Side-chain choices for a minibinder against IolC

The starting design was a 92-residue, three-helix minibinder against the IolC protein from the Terrabacteria group. Its third helix lay along two target helices, covering nonpolar side chains bordered by aspartates, while its first helix reached across an adjoining loop.

Target sequence: MTAVALPDIADLDRAVDDLTDALIATTDAAETSTDGSWYIESTVEELRAALAEVASRGRAVGVPASLLAGTSRAWQAGQVELIQISGQITDNLISWLAIHPEKAA

Starting design: MREEIEEFEREFFRRSAEESRAFFRRRRDGGEEDLREVLRFFREKKREYERVIRELLPPEEREEALRRLERNARAGEEHVRKLFRLRRLIRR

Computed backbone of the complex, before any changes:
């Protein structure tokens, strides 16, 4: 009854940690850059990878594809759009997990 | 003169990103103390940029730049709080 974390949820947990790290680095650079230019290219690549992994692991635990749809555009998105996509996916995951507590346990 | 300002901005932002990566790459447990440290880091970077805006931009552009910084800093802080909330939901 007390949950042992399912392998897929543990993978999602790690993916969210990686997304958090990438977002903090990217958001800090955006706050200090007037247009999100070339100064932050490597953090944008990390954010794209982290978003793709969160999407993959979200699908593995049953998150509907419609709630993860923005990640298909992440490949070509600039910094500002990537941050917006990340926020939207985070909101969708929070909402989904709040009504599916059995997936987190 | 403009080229010198632009070069200063490029180097400032590059160094800021490196500092963020170094801070960010440390392992974190996701607890309340971690959140406090991240938010403190954000607030410190916001203060650094406020100083740059006041020193670098002419007075007539300064007010808008400070408003933009405040809005962006608030949005970033809110997003980090959301990510910590998500981690809590995943872990319980």
């Amino acid at each position: 009854m007390t949950a042992v974390a399912l392998p897929d949820i543990a993978d999602l947990d790690r993916a969210v940690d990686d997304l958090t790290d990438a977002l903090i680095a990217t958001t800090d650079a955006a706050e200090t850059s007037t247009d999100g230019s070339w100064y932050i290219e490597s953090t944008v690549e990390e954010l794209r990878a982290a978003l793709a992994e969160v999407a993959s692991r979200g699908r593995a635990v049953g998150v509907p594809a419609s709630l993860l749809a923005g990640t298909s555009r992440a490949w070509q998105a600039g910094q500002v759009e990537l941050i917006q996509i990340s926020g939207q996916i985070t909101d969708n995951l929070i909402s989904w997990l709040a009504i599916h507590p059995e997936k987190a346990a | 003169m403009r080229e010198e300002i632009e070069e200063f901005e490029r180097e400032f932002f590059r160094r800021s990103a490196e500092e963020s990566r170094a801070f960010f790459r440390r392992r974190r447990d996701g607890g309340e103390e971690d959140l406090r440290e991240v938010l403190r880091f954000f607030r410190e970077k916001k203060r650094e940029y406020e100083r740059v805006i006041r020193e670098l931009l002419p007075p007539e552009e300064r007010e808008e730049a400070l408003r933009r910084l405040e809005r962006n800093a608030r949005a970033g802080e809110e997003h980090v709080r959301k990510l910590f909330r998500l981690r809590r939901l995943i872990r319980r």

All structures were modelled, and each effect on binding was computed rather than measured. Every candidate was made by mutating the template, meaning the best binder so far.

The first candidate changed phenylalanine 13 to valine and histidine 79 to phenylalanine. Phe13 had touched target Thr32 and Tyr39, and His79 target Leu23, Ser86 and Gly87. Predicted binding was essentially unchanged, and the template stayed. Val13 met target Ala29, while Phe79 lost a hydrogen bond but reached target Ile83, so gains may have offset losses.

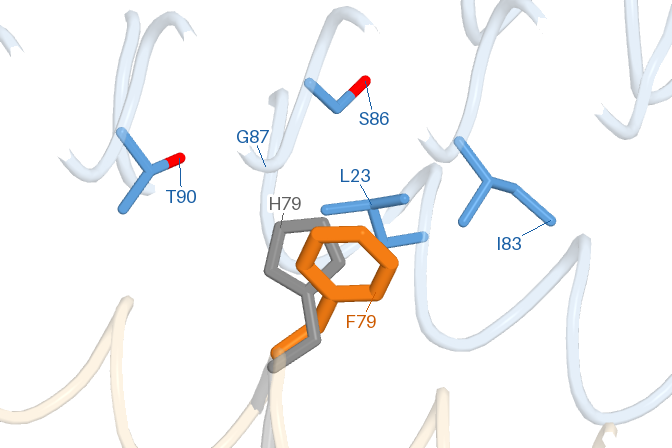
Histidine 79 to phenylalanine, with the old side chain gray, the new one orange, and target residues including Leu23, Ile83 and Gly87 blue. Throughout, dashed lines are the polar contacts of just the one model drawn; the text counts only contacts that most of the models share.

Mutating arginine 91 to valine removed salt bridges to target Asp13 and Asp17. Predicted binding was reduced. No reliable pose emerged, but this acidic patch probably favors a positive partner.

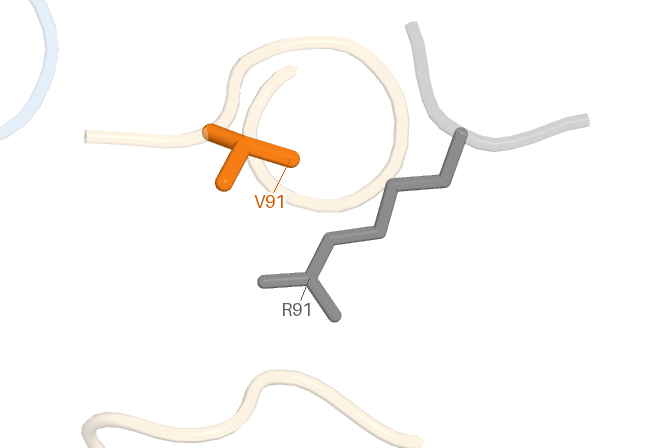
Arginine 91 to valine, with the old binder overlaid on the new pose.

Next came arginine 68 to glutamate, phenylalanine 84 to leucine and isoleucine 90 to arginine. The first two had made little or no contact, whereas Ile90 sat among target Ile9, Leu12, Asp13 and Val16. Predicted binding was greatly reduced, and placement was uncertain. A charge in that largely nonpolar pocket is a plausible cause.

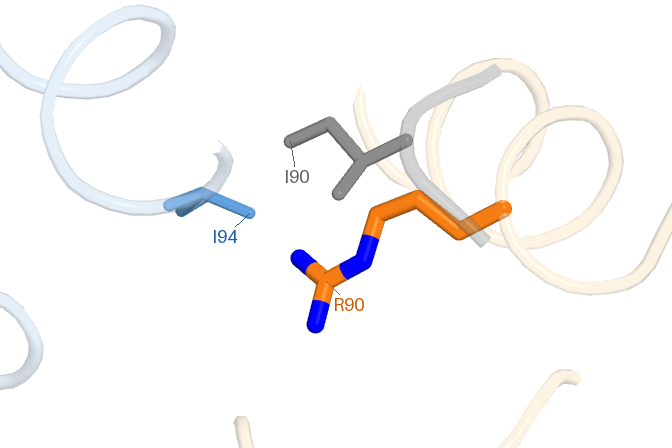
Isoleucine 90 to arginine, overlaid, with target Ile94.

Phenylalanine 24 to tyrosine added a hydroxyl to a ring resting on target Thr20, Asp21 and Ile24. This improved predicted binding, and the candidate became the template. Tyr24 kept that packing and hydrogen-bonded to target Asp17, the likely source of the gain, although contacts also shifted elsewhere.

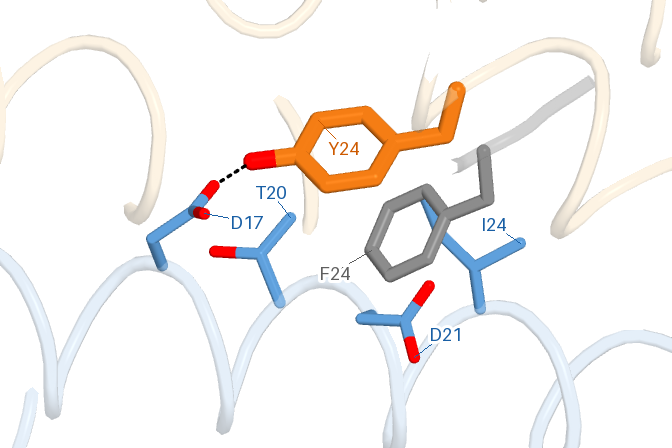
Phenylalanine 24 to tyrosine, overlaid, with target Asp17, Thr20, Asp21 and Ile24.

Tyrosine 24 to phenylalanine, alanine 73 to leucine and lysine 82 to glycine altered the partners of target Asp17, Glu31 and Asp91, respectively. Predicted binding was reduced. The hydrogen bond to Asp17 and the salt bridge to Asp91 both disappeared, and either loss could have mattered.

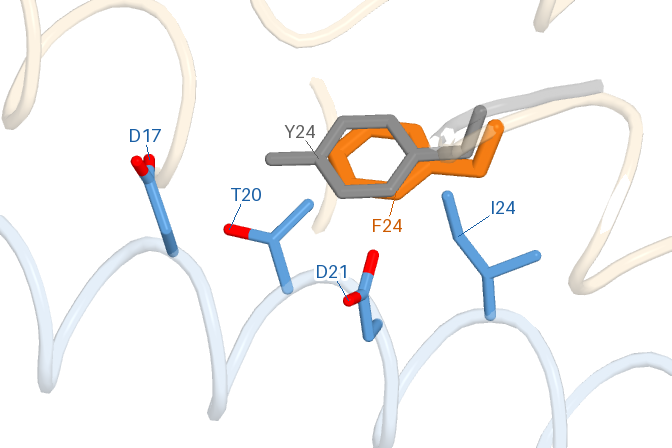
Tyrosine 24 to phenylalanine, with target Asp17, Thr20, Asp21 and Ile24.

Another candidate paired histidine 79 to arginine with lysine 82 to phenylalanine. His79 had hydrogen-bonded to target Ser86, and Lys82 had paired with target Asp91. The reduction in predicted binding was large, leaving no dependable pose. Arginine may have fitted poorly, and phenylalanine cannot form a salt bridge.

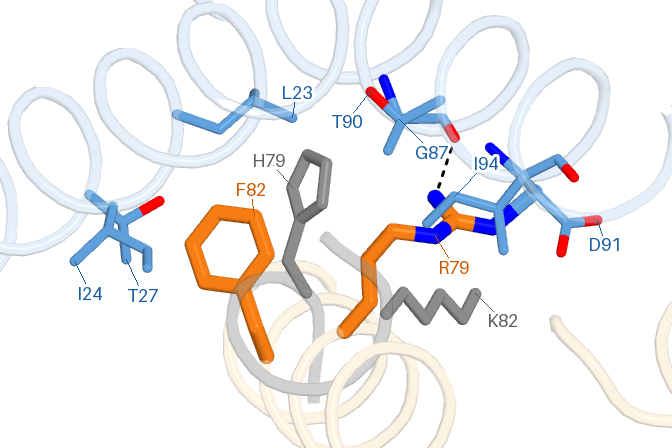
Histidine 79 to arginine and lysine 82 to phenylalanine, with target Leu23, Gly87 and Asp91.

Glutamate 9 to methionine and phenylalanine 42 to isoleucine replaced residues that had hydrogen-bonded to target Thr34 and touched target Ile24, respectively. Predicted binding improved, and both were carried forward. Met9 lay against target Trp38, as did binder Leu57, while Ile42 made no lasting contact. Nonpolar cover for the tryptophan may have helped.

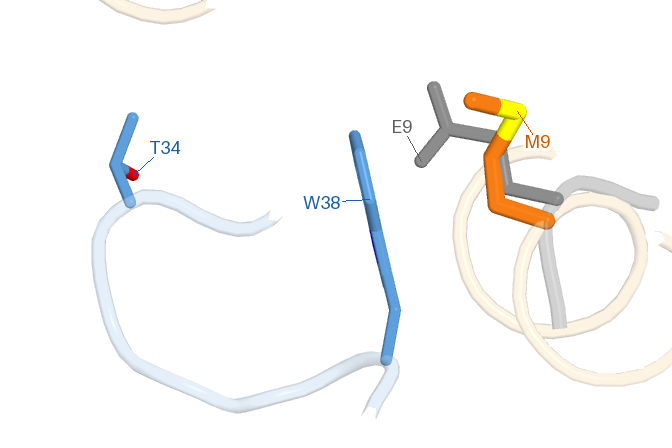
Glutamate 9 to methionine, with target Thr34 and Trp38.

Serine 20 to asparagine, tyrosine 24 to phenylalanine and tyrosine 49 to glutamine followed. Ser20 and Tyr49 had contacted target Asp28, and Tyr24 target Asp17. Predicted binding was reduced. Asn20 and Gln49 both hydrogen-bonded to Asp28, but perhaps could not compensate for the missing hydroxyl at position 24.

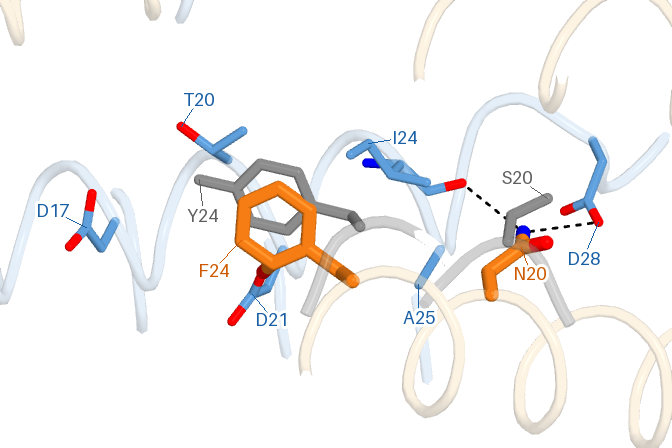
Tyrosine 24 to phenylalanine and serine 20 to asparagine, with target Asp17, Ile24 and Asp28.

The next candidate combined alanine 73 to leucine, leucine 83 to histidine and arginine 91 to lysine. Ala73 had no regular partner, Leu83 nestled among target Leu19, Thr20, Leu23 and Thr90, and Arg91 paired with target Asp13. Predicted binding was sharply reduced, with no trustworthy placement. Burying polar histidine is one possible explanation.

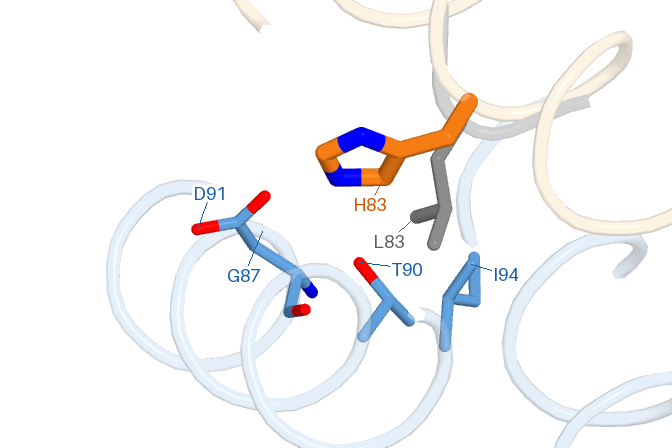
Leucine 83 to histidine, overlaid, with target Gly87, Thr90, Asp91 and Ile94.

Isoleucine 42 to phenylalanine came with tyrosine 49 to glutamine and arginine 87 to lysine. Ile42 had lacked stable contacts, Tyr49 touched target Asp28, and Arg87 bridged target Asp13 and Asp17. Improved predicted binding made this the template. Phe42 regained target Ile24, Gln49 only grazed Asp28, and Lys87 kept the Asp17 salt bridge. The restored aromatic packing may have contributed.

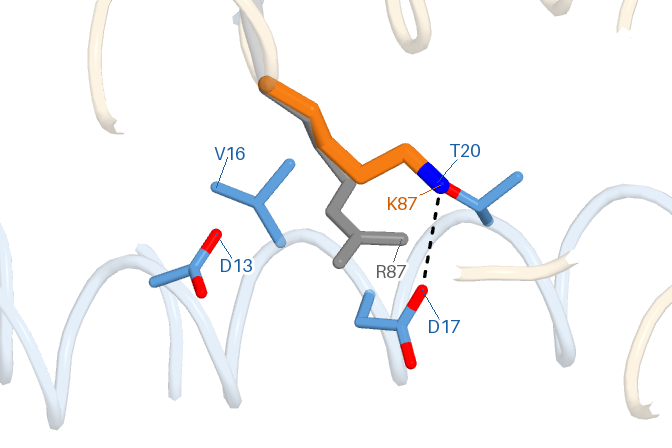
Arginine 87 to lysine, with target Asp13, Val16 and Asp17.

Tyrosine 24 to phenylalanine was then joined by isoleucine 90 to leucine, altering the partner of target Asp17 and the occupant of the pocket around target Leu12. Predicted binding was reduced. Leu90 retained isoleucine's contacts, which points toward the lost Asp17 hydrogen bond, though leucine's shape could also matter.

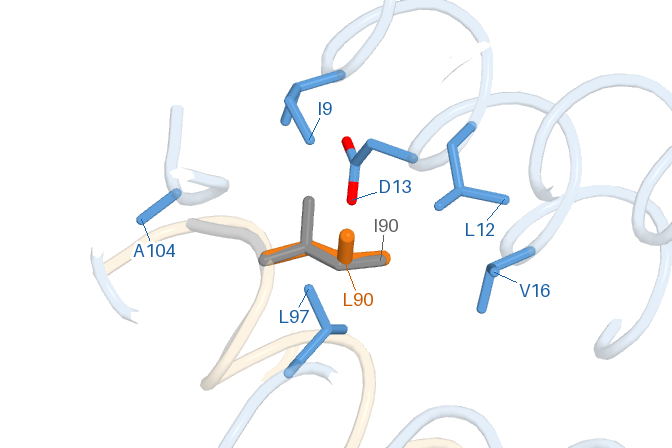
Isoleucine 90 to leucine, with target Ile9, Leu12, Val16 and Leu97.

Arginine 21 to glutamate, tyrosine 24 to glutamate and arginine 92 to tyrosine were tried together. On the target, Arg21 had bridged Asp21 and Glu46, Tyr24 had bonded to Asp17, and Arg92 to the Leu97 backbone. Predicted binding was greatly reduced. The binder adopted a different pose, with its Glu21 meeting target Arg73, probably because the original acidic surface repelled the new glutamates.

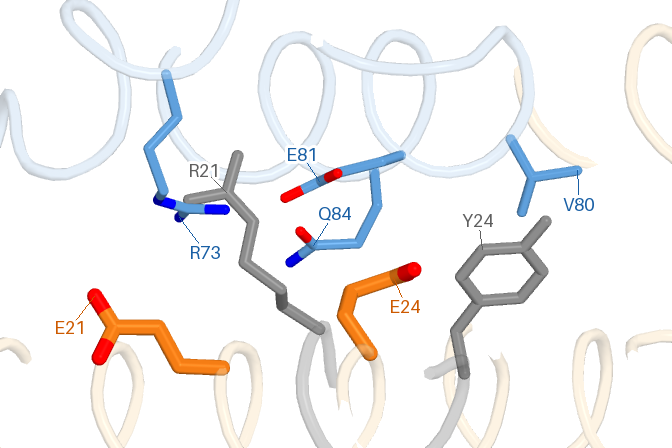
Tyrosine 24 and arginine 21 to glutamate, overlaid, with target Arg73 and Glu81.

Glutamine 49 to asparagine shortened a side chain that only brushed target Asp28. It reduced predicted binding. Asn49 brushed the same residue, and binder Arg68 lost touch with target Thr32, but the contacts offer no clear explanation.

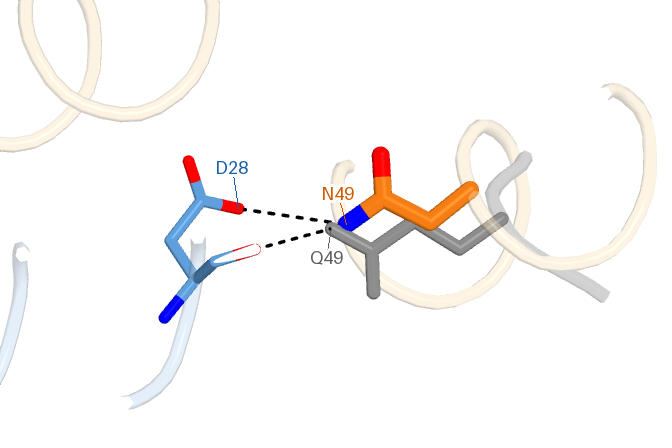
Glutamine 49 to asparagine, with target Asp28.

Arginine 14 to asparagine, tyrosine 24 to asparagine and leucine 57 to glycine replaced partners of target Ile40, Asp17 and Trp38, respectively. Predicted binding was improved, and all three entered the template. Asn14 and Gly57 made no persistent contact. Asn24 hydrogen-bonded to the backbone of target Asp21, while binder Ser20 switched from target Asp28 to the backbone of target Ile24. These bonds may have seated the first helix better.

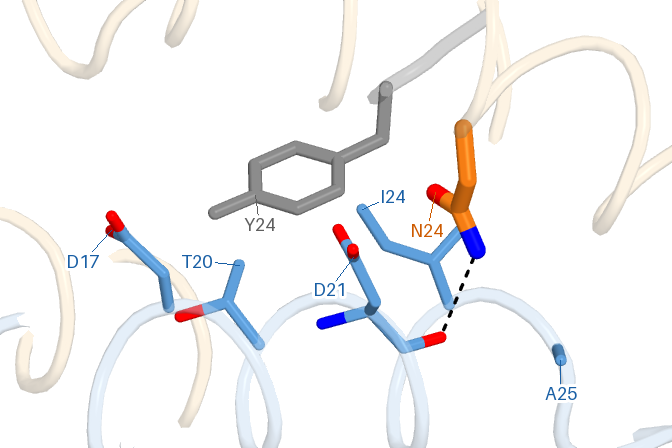
Tyrosine 24 to asparagine, with target Asp17, Asp21 and Ile24.

Serine 20 to valine, isoleucine 90 to tyrosine and arginine 92 to asparagine changed residues bonded to the target backbone at Ile24, Ala105 and Leu97, respectively. Predicted binding was much reduced, and the pose was unresolved. Valine lacks serine's hydroxyl, and tyrosine may be too large for the pocket Ile90 filled.

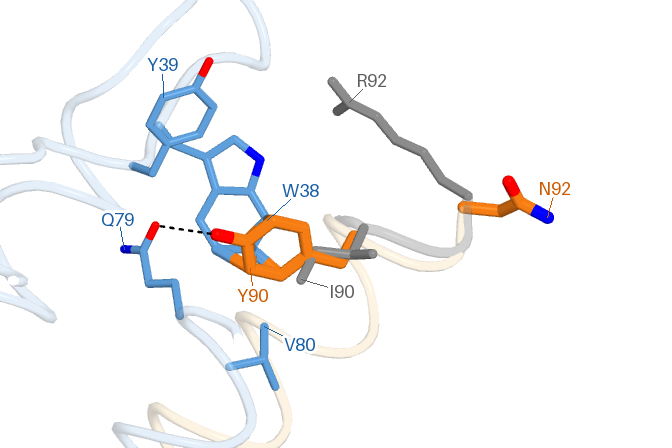
Isoleucine 90 to tyrosine and arginine 92 to asparagine, overlaid, with target Trp38, Tyr39, Gln79 and Val80.

Another candidate carried glutamate 6 to lysine, alanine 17 to leucine and leucine 86 to phenylalanine. Glu6 had sat near target Asp35, Ala17 skimmed target Ala25, and Leu86 touched target Val16, Thr90, Leu93 and Ile94. Predicted binding stayed about the same, so none was kept. Lys6 formed a salt bridge with Asp35 and both larger side chains found more packing, perhaps offset by contacts lost at binder His79, Lys87 and Ile90.

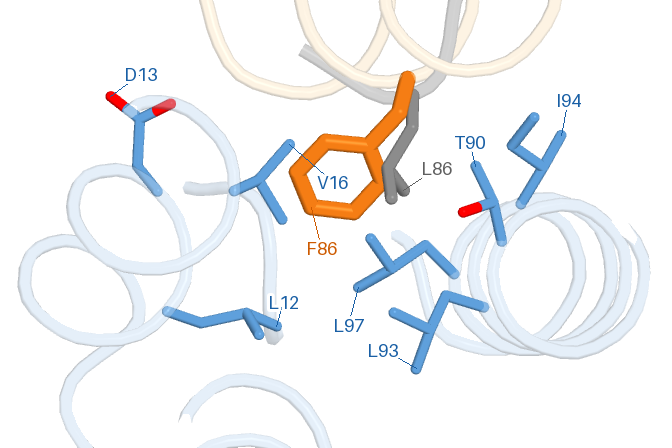
Leucine 86 to phenylalanine, with target Leu12, Val16, Leu93 and Ile94.

Next were phenylalanine 13 to valine, serine 20 to alanine and asparagine 24 to phenylalanine. Phe13 had rested on target Thr27 and Ala29, and the others had bonded to the target backbone. A large reduction in predicted binding followed. Val13 touched target Ile40 instead, and both backbone hydrogen bonds vanished, plausibly loosening the first helix.

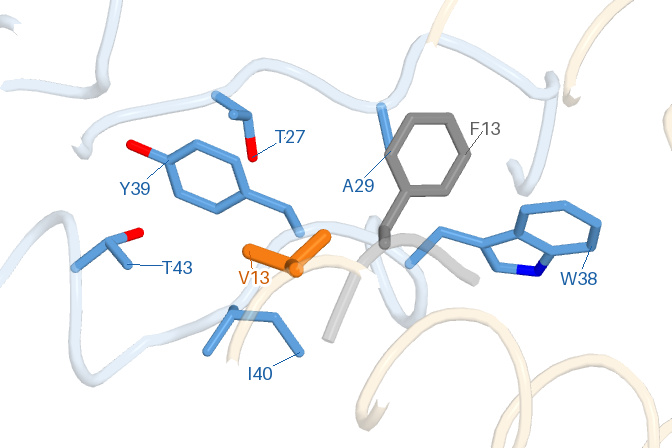
Phenylalanine 13 to valine, with target Thr27, Ala29 and Ile40.

Leucine 69 to tyrosine, lysine 87 to methionine and leucine 89 to phenylalanine altered partners of target Asp28, Asp17 and Ile94, respectively. Predicted binding was reduced. Both rings found wider packing, but Met87 could not form a salt bridge. That loss may have mattered, even though binder Arg27 now paired with Asp17.

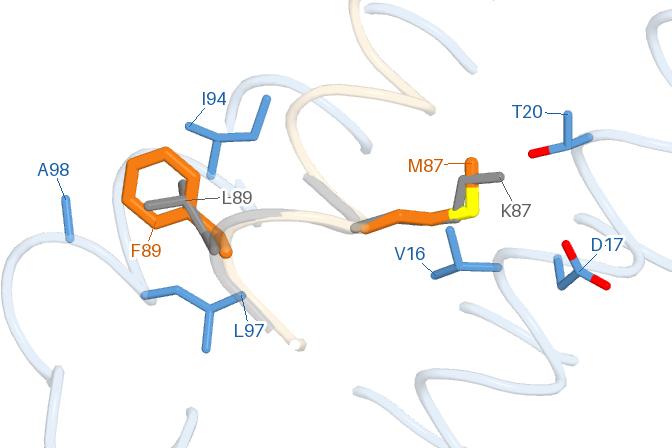
Leucine 89 to phenylalanine and lysine 87 to methionine, with target Asp17, Ile94 and Leu97.

Asparagine 14 to arginine accompanied serine 20 to asparagine and alanine 65 to lysine. Asn14 had no consistent partner, Ser20 bonded to target Ile24, and Ala65 touched target Thr32. The combination reduced predicted binding. Arg14 found no partner either, while Asn20 hydrogen-bonded to target Ala25, Thr27 and Asp28, and Lys65 to target Ser33. Binder positions 20 and 45 both lost their bonds to the Ile24 backbone, possibly outweighing these gains.

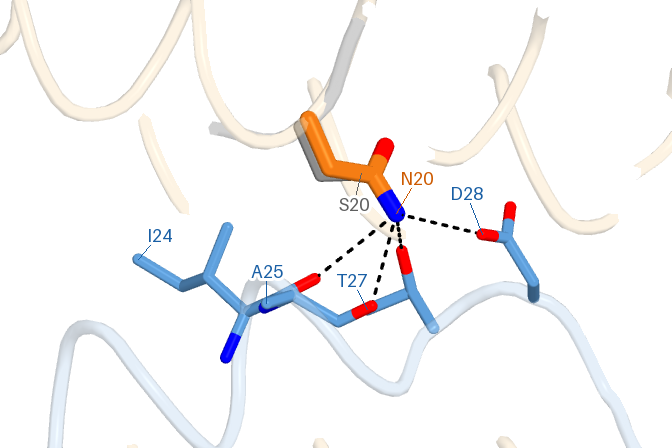
Serine 20 to asparagine, with target Ile24, Ala25, Thr27 and Asp28.

The best design overall was the template carrying Met9, Asn14, Asn24, Gln49, Gly57 and Lys87. Its predicted binding was greatly improved over the start, and its interface was modelled with confidence.

Final design: MREEIEEFMREFFNRSAEESRAFNRRRRDGGEEDLREVLRFFREKKREQERVIRELGPPEEREEALRRLERNARAGEEHVRKLFRLKRLIRR

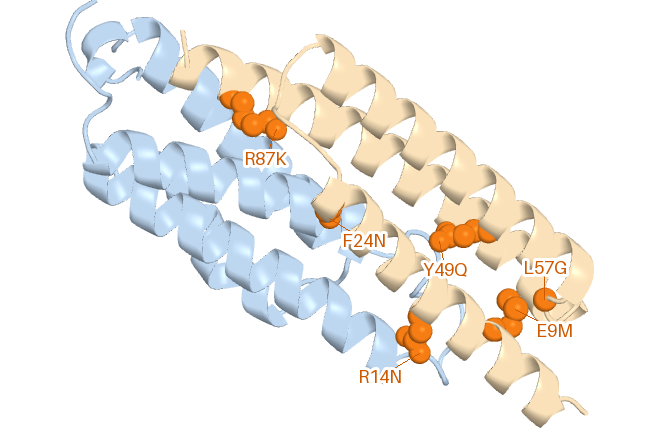
The final complex, with the target pale blue, the binder pale orange and side chains that differ from the start as orange spheres.

Against this target, the predictions favor a nonpolar stripe on the binder's third helix. Leu83, Leu86, Leu89 and Ile90 cover the surface around target Leu12, Val16, Leu19 and Ile94, with binder His79 adding packing and a hydrogen bond. Positive residues suit its borders: binder Lys82, Lys87 and Arg91 pair with target Asp91, Asp17 and Asp13. Around target Ile24, the predictions favor aromatic packing from binder Phe42 and neutral hydrogen-bond donors on the first helix, with serine at 20 and asparagine or tyrosine at 24.

They disfavor removing the salt bridges, placing glutamates opposite the acidic patch, putting histidine at binder position 83, or putting arginine or tyrosine at 90. Most of these preferences are inferred from combined mutations, with only tyrosine over phenylalanine at 24, arginine over valine at 91 and glutamine over asparagine at 49 tested alone. Extra contacts often brought no predicted gain when existing ones were given up to make them.